# Editing a nanobody against the UPF0102 protein SAMN04488242_1074

The nanobody covers one face of a helix, together with the neighbouring strand and loops, on the UPF0102 protein SAMN04488242_1074 from Actinomycetes. The surface mixes exposed hydrophobic side chains with polar ones, including several arginines.

Target sequence: MVRLGKVSRALGNHGERCAARYLETLGLEIVERNWRCPRGELDIVAFDPAEDTLVFVEVKTRSGPGFGSPLEAITYAKARRLYQLALLWLGSSGRRARHIRVDGVGVLFGGGAPQISHIRGIAS

Starting nanobody: QLQLVESGGGLVQAGGSLRLSCTASGSTIIMGWFRQGPGKEREFVAYIQVSTGSTYYADSVKGRFTISRDNAKNTLYLQMNSLKSEDTAVYYCAAIDARNLDLLVWGKGTRVTVSS

The two are predicted to dock like this:
């Protein structure tokens, strides 16, 4: 069985670091990484000061050719779950925000620099 | 714009009960309750997912508080039983707008004081 597009734990951690740096280039502040609770986990929580928005980011990392875009794995059910987790995060963090958004960031590793894809407002 | 209006707060003796209400001016996908006690940070209390009715509670209130929703009135409830002095807080309603998923709306809060 040939393993295509699967991500090791180390590659996933590297992909998440790439996503965080990318978000910072957009002017976002990274507020939290790898937050966990009994209901699940959040990959990245970022803040966009220009829009006064907390952005909850799901990161998908892939290597080589294979399954479609990394972001194709994000479903309505996953997006709805991320909104639930966002409320729990807000309750634990004490942060106040008028706006929240759930984004997806795909990181594709090949032979060169990583390729970033970014969908703003998943399931909106 | 989605608006949330809480009511039902007040003064109650320990062991007593109160029912909070929160009326939403539009459709929501998730509604919930948070609270902020004196000198404390705001904390999660409970949520309900509108489409499924699925609920989740903070450990500190599980078994004593019940979140529910009246779809016809677009109103969220929090039934608070066996109240303790540590339940004293301003209770805030929160919701995510069904037509604008990047909009998290908060009510202005309703005060609950539990006297011993």
């Amino acid at each position: 069985m040939v393993r295509l597009g699967k991500v090791s734990r180390a590659l996933g951690n590297h992909g998440e670091r790439c996503a965080a740096r990318y978000l910072e280039t957009l002017g976002l502040e990274i507020v939290e990484r790898n937050w966990r609770c009994p209901r699940g986990e959040l990959d990245i929580v970022a803040f966009d000061p220009a829009e006064d928005t907390l952005v909850f980011v799901e990161v998908k990392t892939r290597s080589g050719p294979g399954f479609g875009s990394p972001l194709e794995a994000i479903t309505y059910a996953k997006a709805r779950r991320l909104y639930q987790l966002a409320l729990l995060w807000l309750g634990s963090s004490g942060r106040r925000a008028r706006h929240i958004r759930v984004d997806g960031v795909g990181v594709l590793f090949g032979g060169g620099a990583p390729q970033i894809s970014h969908i703003r407002g998943i399931a909106s | 714009q989605l608006q949330l209006v809480e009511s039902g707060g007040g003064l109650v003796q320990a062991g007593g009960s109160l029912r909070l209400s929160c009326t939403a001016s539009g459709s929501t996908i998730i509604m919930g309750w948070f609270r902020q006690g004196p000198g404390k940070e705001r904390e999660f209390v409970a949520y309900i997912q509108v489409s499924t009715g699925s609920t989740y509670y903070a450990d500190s209130v599980k078994g004593r508080f019940t979140i529910s929703r009246d779809n016809a009135k677009n109103t969220l409830y929090l039934q608070m039983n066996s109240l303790k002095s540590e339940d004293t807080a301003v209770y805030y309603c929160a919701a995510i707008d069904a037509r604008n998923l990047d909009l998290l709306v908060w009510g202005k809060g309703t005060r609950v004081t539990v006297s011993s």

Numbering runs sequentially along each chain, without an antibody scheme. All structures and effects on binding here are computed, not measured.

At the start, binder Ile30, Phe34, Phe44 and Tyr47 lie against the target helix around Gln84, Leu87 and Leu88. The binder's CDR3 loop, including Ile96 and Leu104, reaches target Tyr83 and Ile100. Each mutant is compared with the template, the best design so far.

## Q49D

On a first look at the model, Q49D seems to help binding. Binder Gln49 hydrogen-bonds to target Gln84; aspartate keeps that bond and adds a salt bridge to target Arg80, which also gains a backbone hydrogen bond with binder Ile29. Charge pairing probably explains the gain, and this mutant becomes the template.

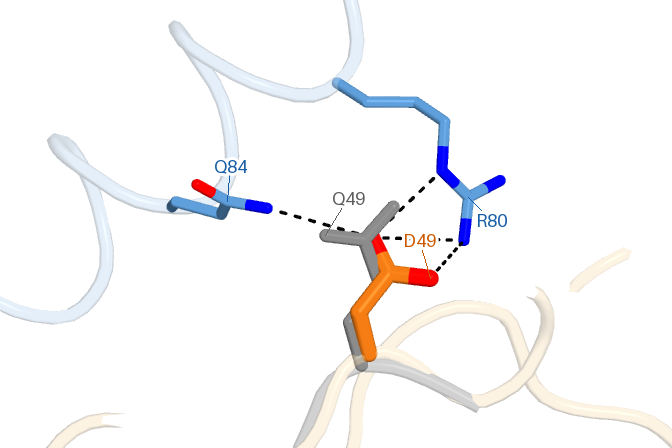
Q49D beside target Arg80 and Gln84, with the old side chain gray, the new one orange and target residues blue. Dashes in these pictures mark polar contacts in a single prediction; a bond that most other predictions lack is treated as absent in the text.

## D49Q/S51E

The predicted interface after D49Q/S51E is much less stable. Binder position 51 trades its hydrogen bond to target Arg80 for a salt bridge, while position 49 loses its own bridge. Apparently it matters where the acid sits.

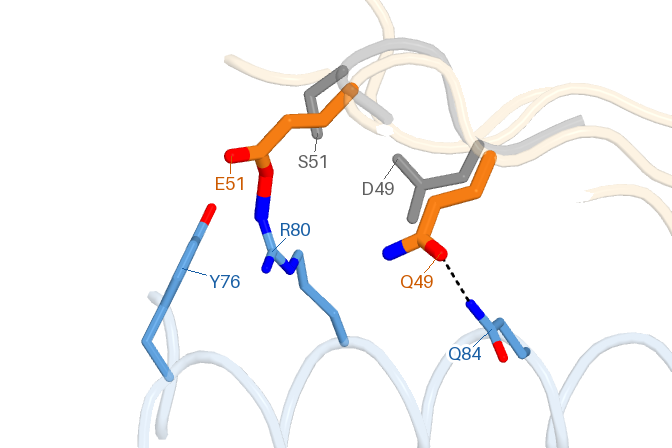
D49Q/S51E with target Tyr76, Arg80 and Gln84.

## I30T

Relative to the template, I30T weakens the modelled association. Binder Ile30 rests against target Tyr83, Gln84 and Leu87, whereas the smaller, more polar threonine reaches only Leu87, presumably leaving the helix less well covered.

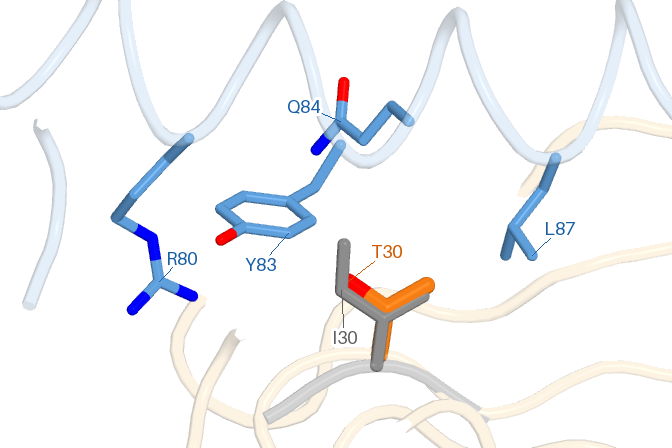
I30T against target Arg80, Tyr83, Gln84 and Leu87.

## D49Q/I96W

The D49Q/I96W mutant is expected to bind far less avidly than the template. Binder Trp96 touches target Tyr83 and Ile100, just as isoleucine does, but the bridge to target Arg80 is gone. Any cost of the bulkier ring cannot be separated from that loss.

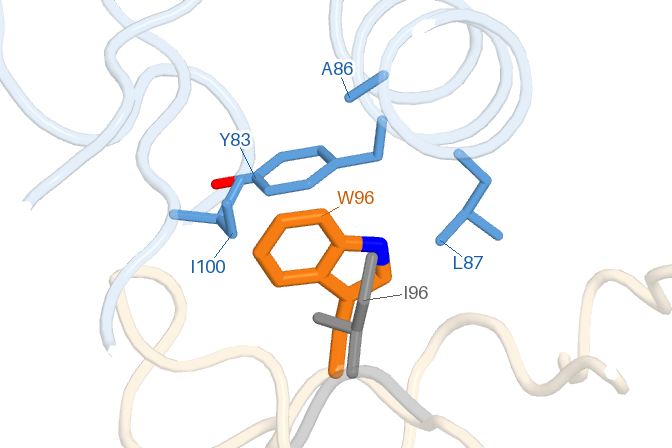
I96W among target Tyr83, Ala86, Leu87 and Ile100.

## Y47G/L104F

Y47G/L104F seems to hurt predicted binding badly, and the complex cannot be modelled reliably. In the template, binder Tyr47 contacts target Gln84 and Leu88, and binder Leu104 meets target Ile100. Removing the first side chain, enlarging the second, or both could be responsible.

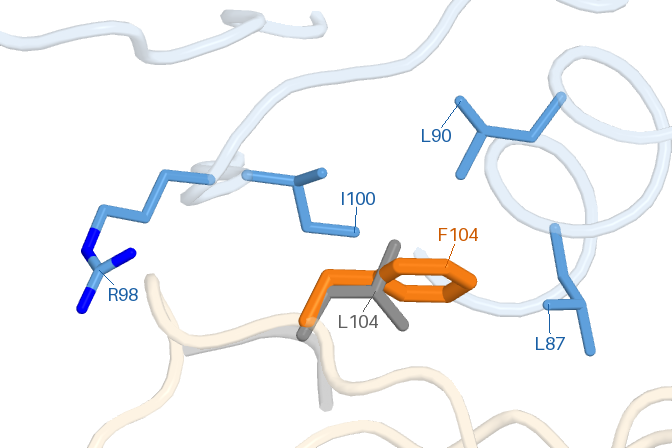
L104F near target Leu87, Leu90, Arg98 and Ile100.

## I30S/Y47N

After I30S/Y47N, the computed interface is far less stable, with no dependable pose. Both edits replace large binder side chains lying on the target helix with small polar ones, which may sacrifice too much packing at once.

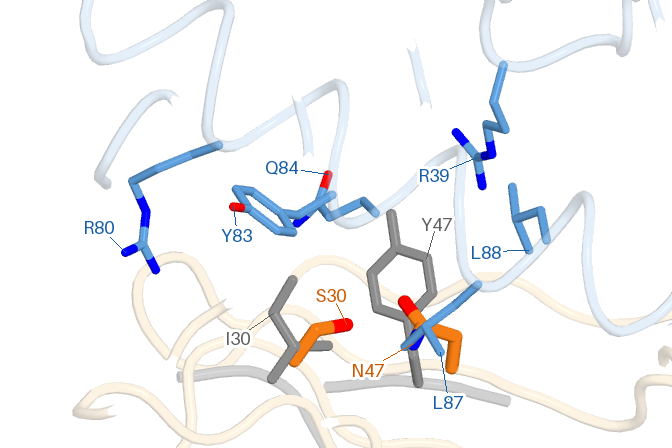
I30S/Y47N with target Tyr83, Gln84, Leu87 and Leu88.

## I30L/L101V

I30L/L101V leaves the predicted association essentially unaltered. Binder Leu30 covers the same helix residues as isoleucine, and Val101 keeps the backbone hydrogen bond to target Tyr83 while adding packing there and on target Ala123 and Ser124. The additions bring no net benefit, so the template stays.

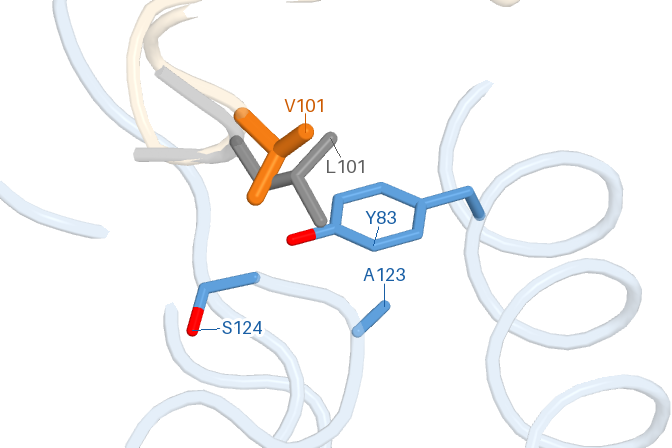
L101V beside target Tyr83, Ala123 and Ser124.

## L101F/L104Y

The L101F/L104Y mutant is expected to bind less avidly than the template. Binder Phe101 adds packing against target Tyr83, Ala123 and Ser124, and binder Tyr104 reaches beyond target Ile100 to Leu87 and Leu90. These broader contacts do not explain the decline.

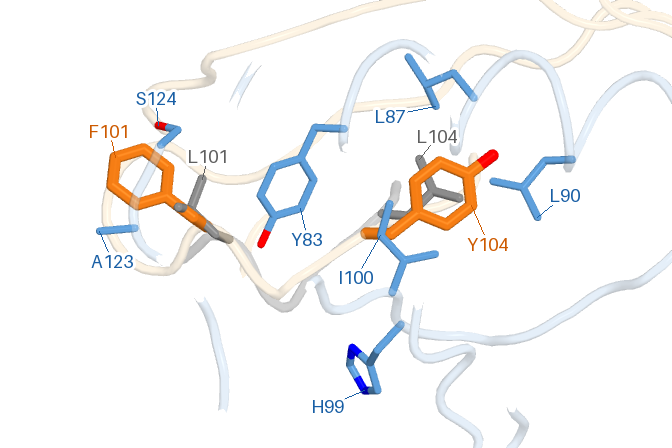
L101F/L104Y with target Tyr83, Leu87, Leu90, Ile100 and Ala123.

## L104W

In the prediction, L104W seems to hurt binding severely, and the nanobody has no convincing placement. This single edit suggests that an indole is too large for the space binder Leu104 occupies beside target Ile100.

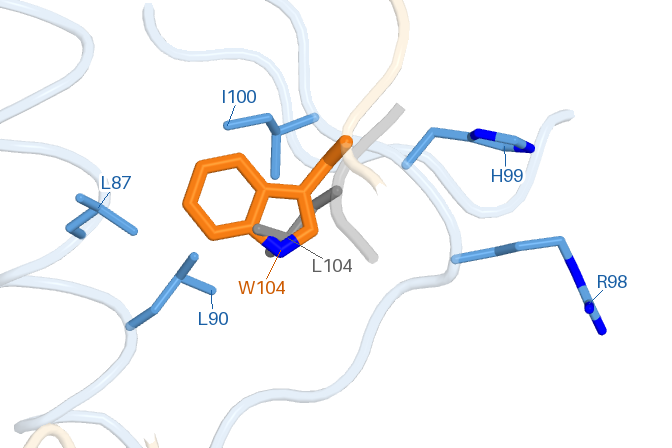
L104W near target Leu87, Leu90 and Ile100.

## S51Y/Y56I

The modelled interface after S51Y/Y56I is much less stable. In the template, binder Ser51 hydrogen-bonds to target Arg80, and binder Tyr56 leans on target Arg39 and Leu88. The mutant's pose is too uncertain to show which replacement matters.

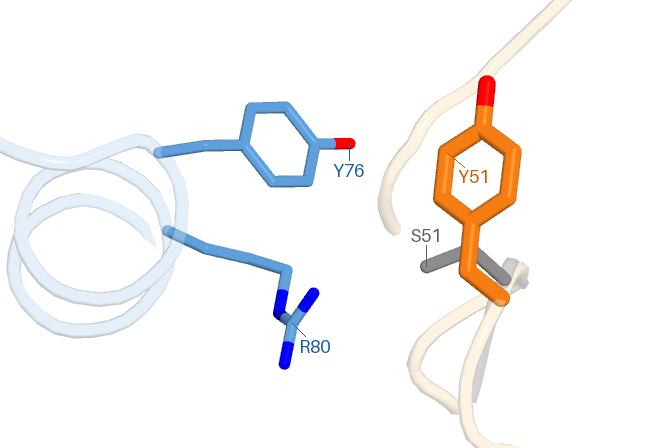
S51Y beside target Tyr76 and Arg80.

## Y47S/Y56E

Relative to the template, Y47S/Y56E strengthens the predicted association. Binder Glu56 stays against target Arg39 and forms salt bridges with both Arg39 and Arg81, while binder Ser47 retains a hydrogen bond to target Gln84. Binder Ser54 and Tyr57 gain backbone hydrogen bonds to target Gln84 and Arg39, respectively.

The new polar contacts plausibly outweigh the packing that both tyrosines give up on target Leu88, though the two edits are judged here as a pair. Both are carried forward.

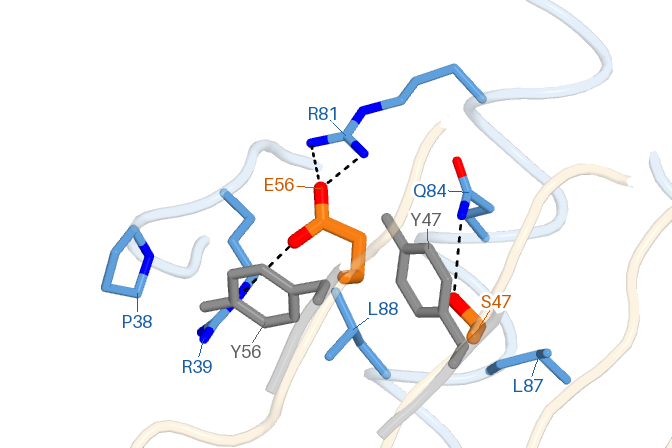
Y47S/Y56E with target Arg39, Arg81, Gln84 and Leu88.

## S54V/L104Y

The S54V/L104Y mutant is predicted to bind far less avidly than the new template. Binder Val54 lacks the hydroxyl that bonds to target Gln84. Binder Tyr104 picks up target Ala97 and His99 but loses leucine's contact with Leu87 and its backbone pairing with Arg98. Binder Trp106 also loses its bond to target Ala97, so both sites may contribute.

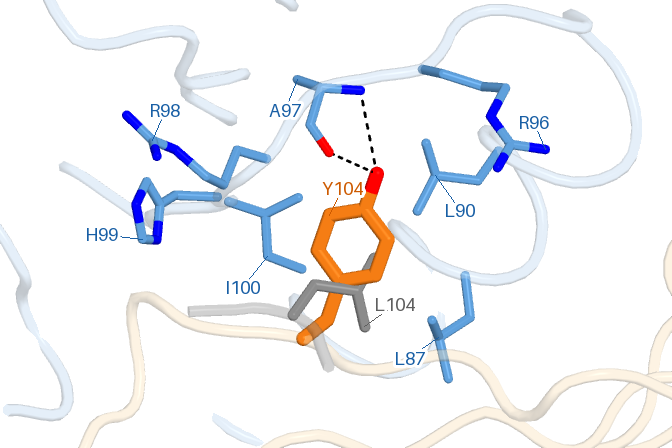
L104Y among target Leu87, Ala97, Arg98, His99 and Ile100.

## D49E/D102F

D49E/D102F seems very damaging to computed binding. Binder Glu49 still bridges to target Arg80, but binder Phe102 only grazes the surface, losing aspartate's backbone hydrogen bonds with target His99 and Ile100. Binder Leu104 and Trp106 lose hydrogen bonds too, suggesting that CDR3 loosens from the strand.

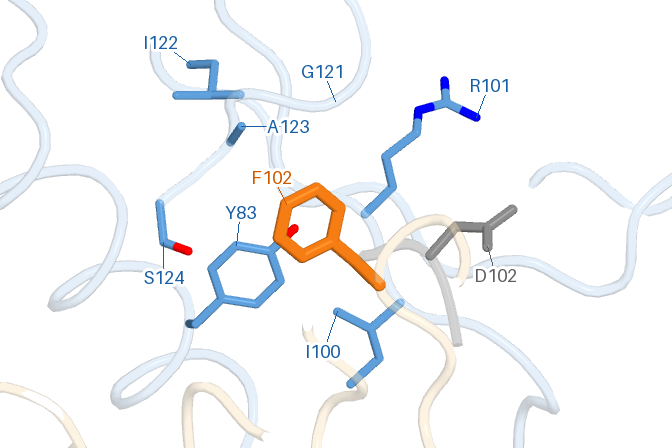
D102F near target Tyr83, Ile100, Arg101 and Gly121.

## S47Y

With S47Y, the predicted interface is far less stable, and no trustworthy pose emerges. The edit replaces binder Ser47, which bonds to target Gln84, with the original tyrosine. Earlier templates accommodate that ring alongside binder Tyr56, so its cost seems to depend on having Glu56.

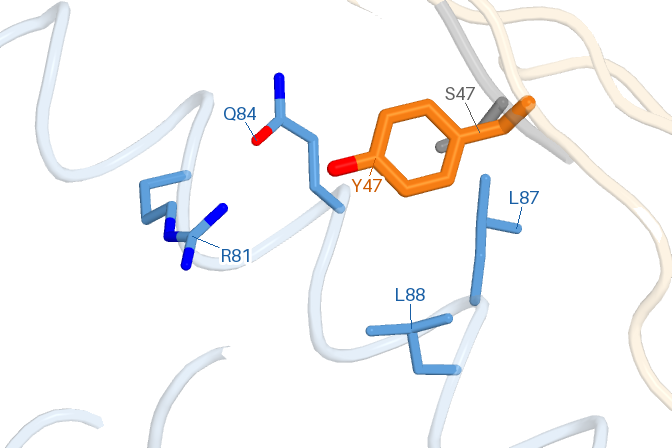
S47Y with target Arg81, Gln84, Leu87 and Leu88.

## I30L

On its own, I30L weakens the computed association. Binder Leu30 extends its packing from target Gln84 to Tyr83 and Leu87, but binder Ser47 loses its hydrogen bond and binder Lys62 approaches the like-charged target Arg39. These indirect costs may explain the difference from the neutral I30L/L101V pair on the earlier template.

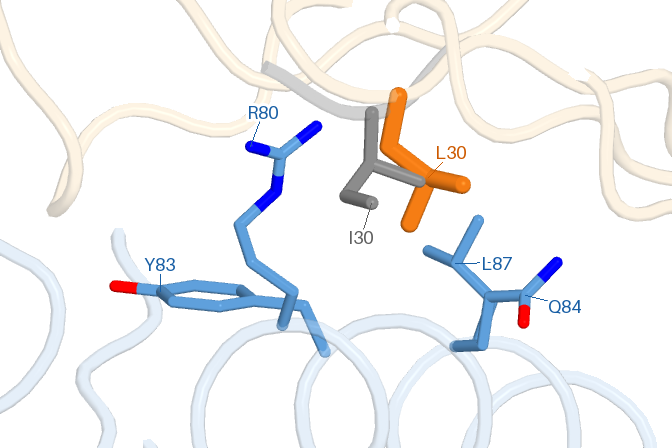
I30L against target Arg80, Tyr83, Gln84 and Leu87.

## S47Y/D102M

The S47Y/D102M mutant is expected to bind much less avidly. Binder Tyr47 lies against target Gln84 and Leu88 without serine's hydrogen bond, and binder Met102 touches target Arg101 but drops the backbone bonds with His99 and Ile100. Packing appears to be a poor substitute for these polar contacts.

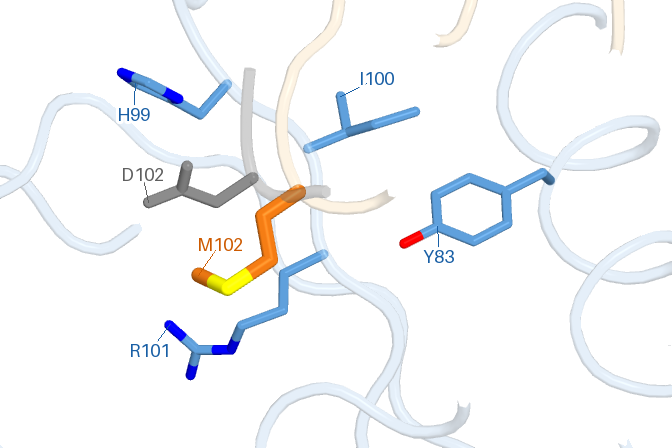
D102M beside target His99, Ile100 and Arg101.

## E56K

E56K seems to hurt modelled binding sharply, leaving no credible docking arrangement. Binder Glu56 pairs with target Arg39 and Arg81, so a lysine there probably turns attraction into repulsion.

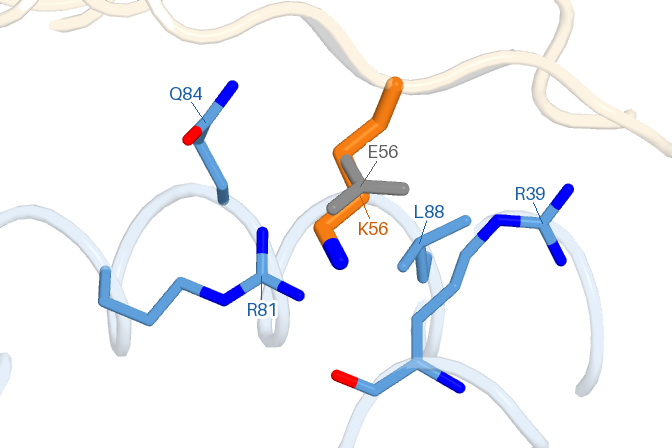
E56K laid onto the template's pose, with target Arg39, Arg81, Gln84 and Leu88.

## S51G/D102R

The predicted interface after S51G/D102R is more stable. Binder Arg102 keeps the backbone pairing with target Ile100, lies along Arg101 and forms a salt bridge with target Glu51, though the bond to His99 goes. Binder Gly51 gives up serine's hydrogen bond and hardly contacts target Arg80. The new bridge is a plausible source of the gain, but neither edit is tested alone. Both enter the template.

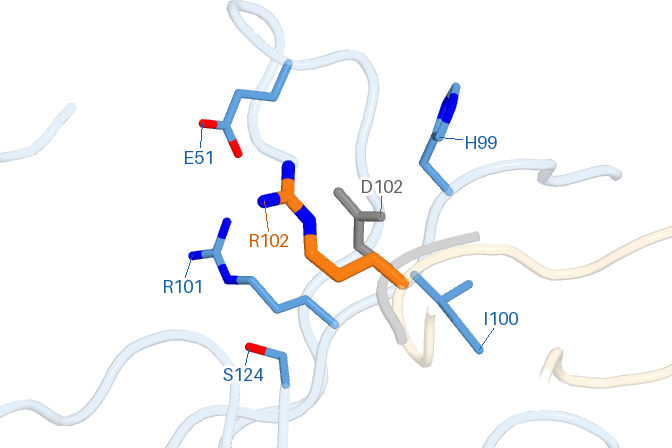
D102R with target Glu51, His99, Ile100 and Arg101.

## I29D/S47V

Relative to that template, I29D/S47V greatly weakens the predicted association. Binder Asp29 gains a salt bridge to target Arg80 and a hydrogen bond to Ser124, but gives up isoleucine's packing on Arg80 and Tyr83. Binder Val47 touches target Gln84 without bonding to it, and binder Arg102 loses its bridge. The added charge pair apparently cannot repay these losses.

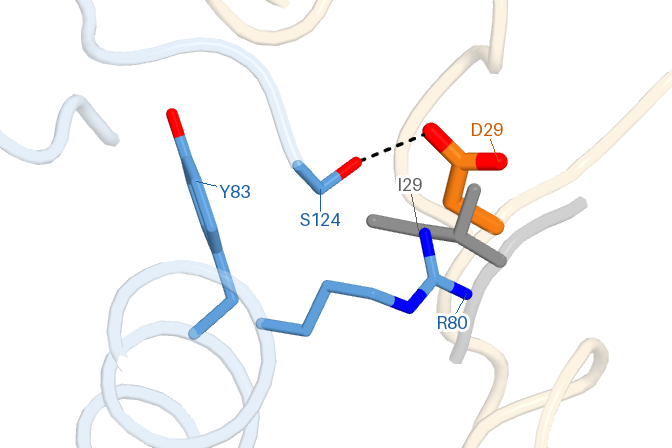
I29D beside target Arg80, Tyr83 and Ser124.

## The design carrying Y47S/Q49D/S51G/Y56E/D102R

The best design overall combines Q49D, Y47S/Y56E and S51G/D102R. It is predicted to bind far better than the starting nanobody, and its interface is modelled with confidence.

Final sequence: QLQLVESGGGLVQAGGSLRLSCTASGSTIIMGWFRQGPGKEREFVASIDVGTGSTEYADSVKGRFTISRDNAKNTLYLQMNSLKSEDTAVYYCAAIDARNLRLLVWGKGTRVTVSS

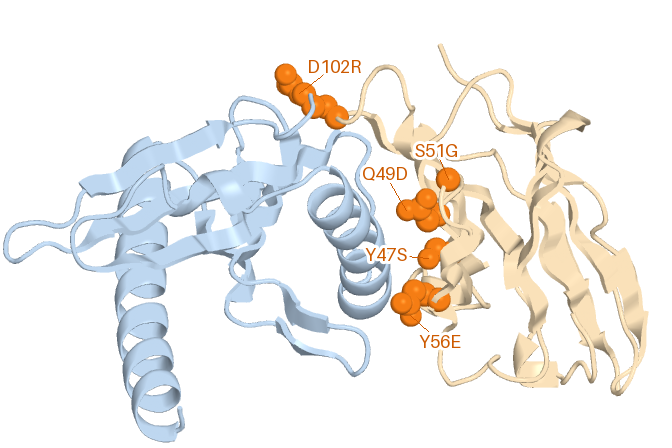
The whole final complex, with the target pale blue, the binder pale orange and side chains that differ from the start as orange spheres.

## What this target wants

The predictions favor well-placed charges around a hydrophobic centre. Binder Asp49 pairs with target Arg80, binder Glu56 with target Arg39 and Arg81, and binder Arg102 with target Glu51. Binder Asp59 also bridges to target Arg39. Alongside Glu56, binder position 47 does best as a small serine that hydrogen-bonds to target Gln84.

In the centre, the models favor aliphatic side chains at binder positions 29, 30, 96 and 104, covering target Tyr83, Gln84, Leu87 and Ile100. Binder Phe34 and Phe44 also cover the helix, although no mutant tests them. CDR3 does best when its backbone stays paired with target Arg98 and Ile100.

The predictions argue against aromatic residues at binder position 104, lysine at 56, and losing the acid at 49. Hydrophobic replacements at 102 also fare poorly, though they appear only in double mutants. An extra contact or salt bridge is no guarantee of better predicted binding, particularly when existing packing or hydrogen bonds are lost with it.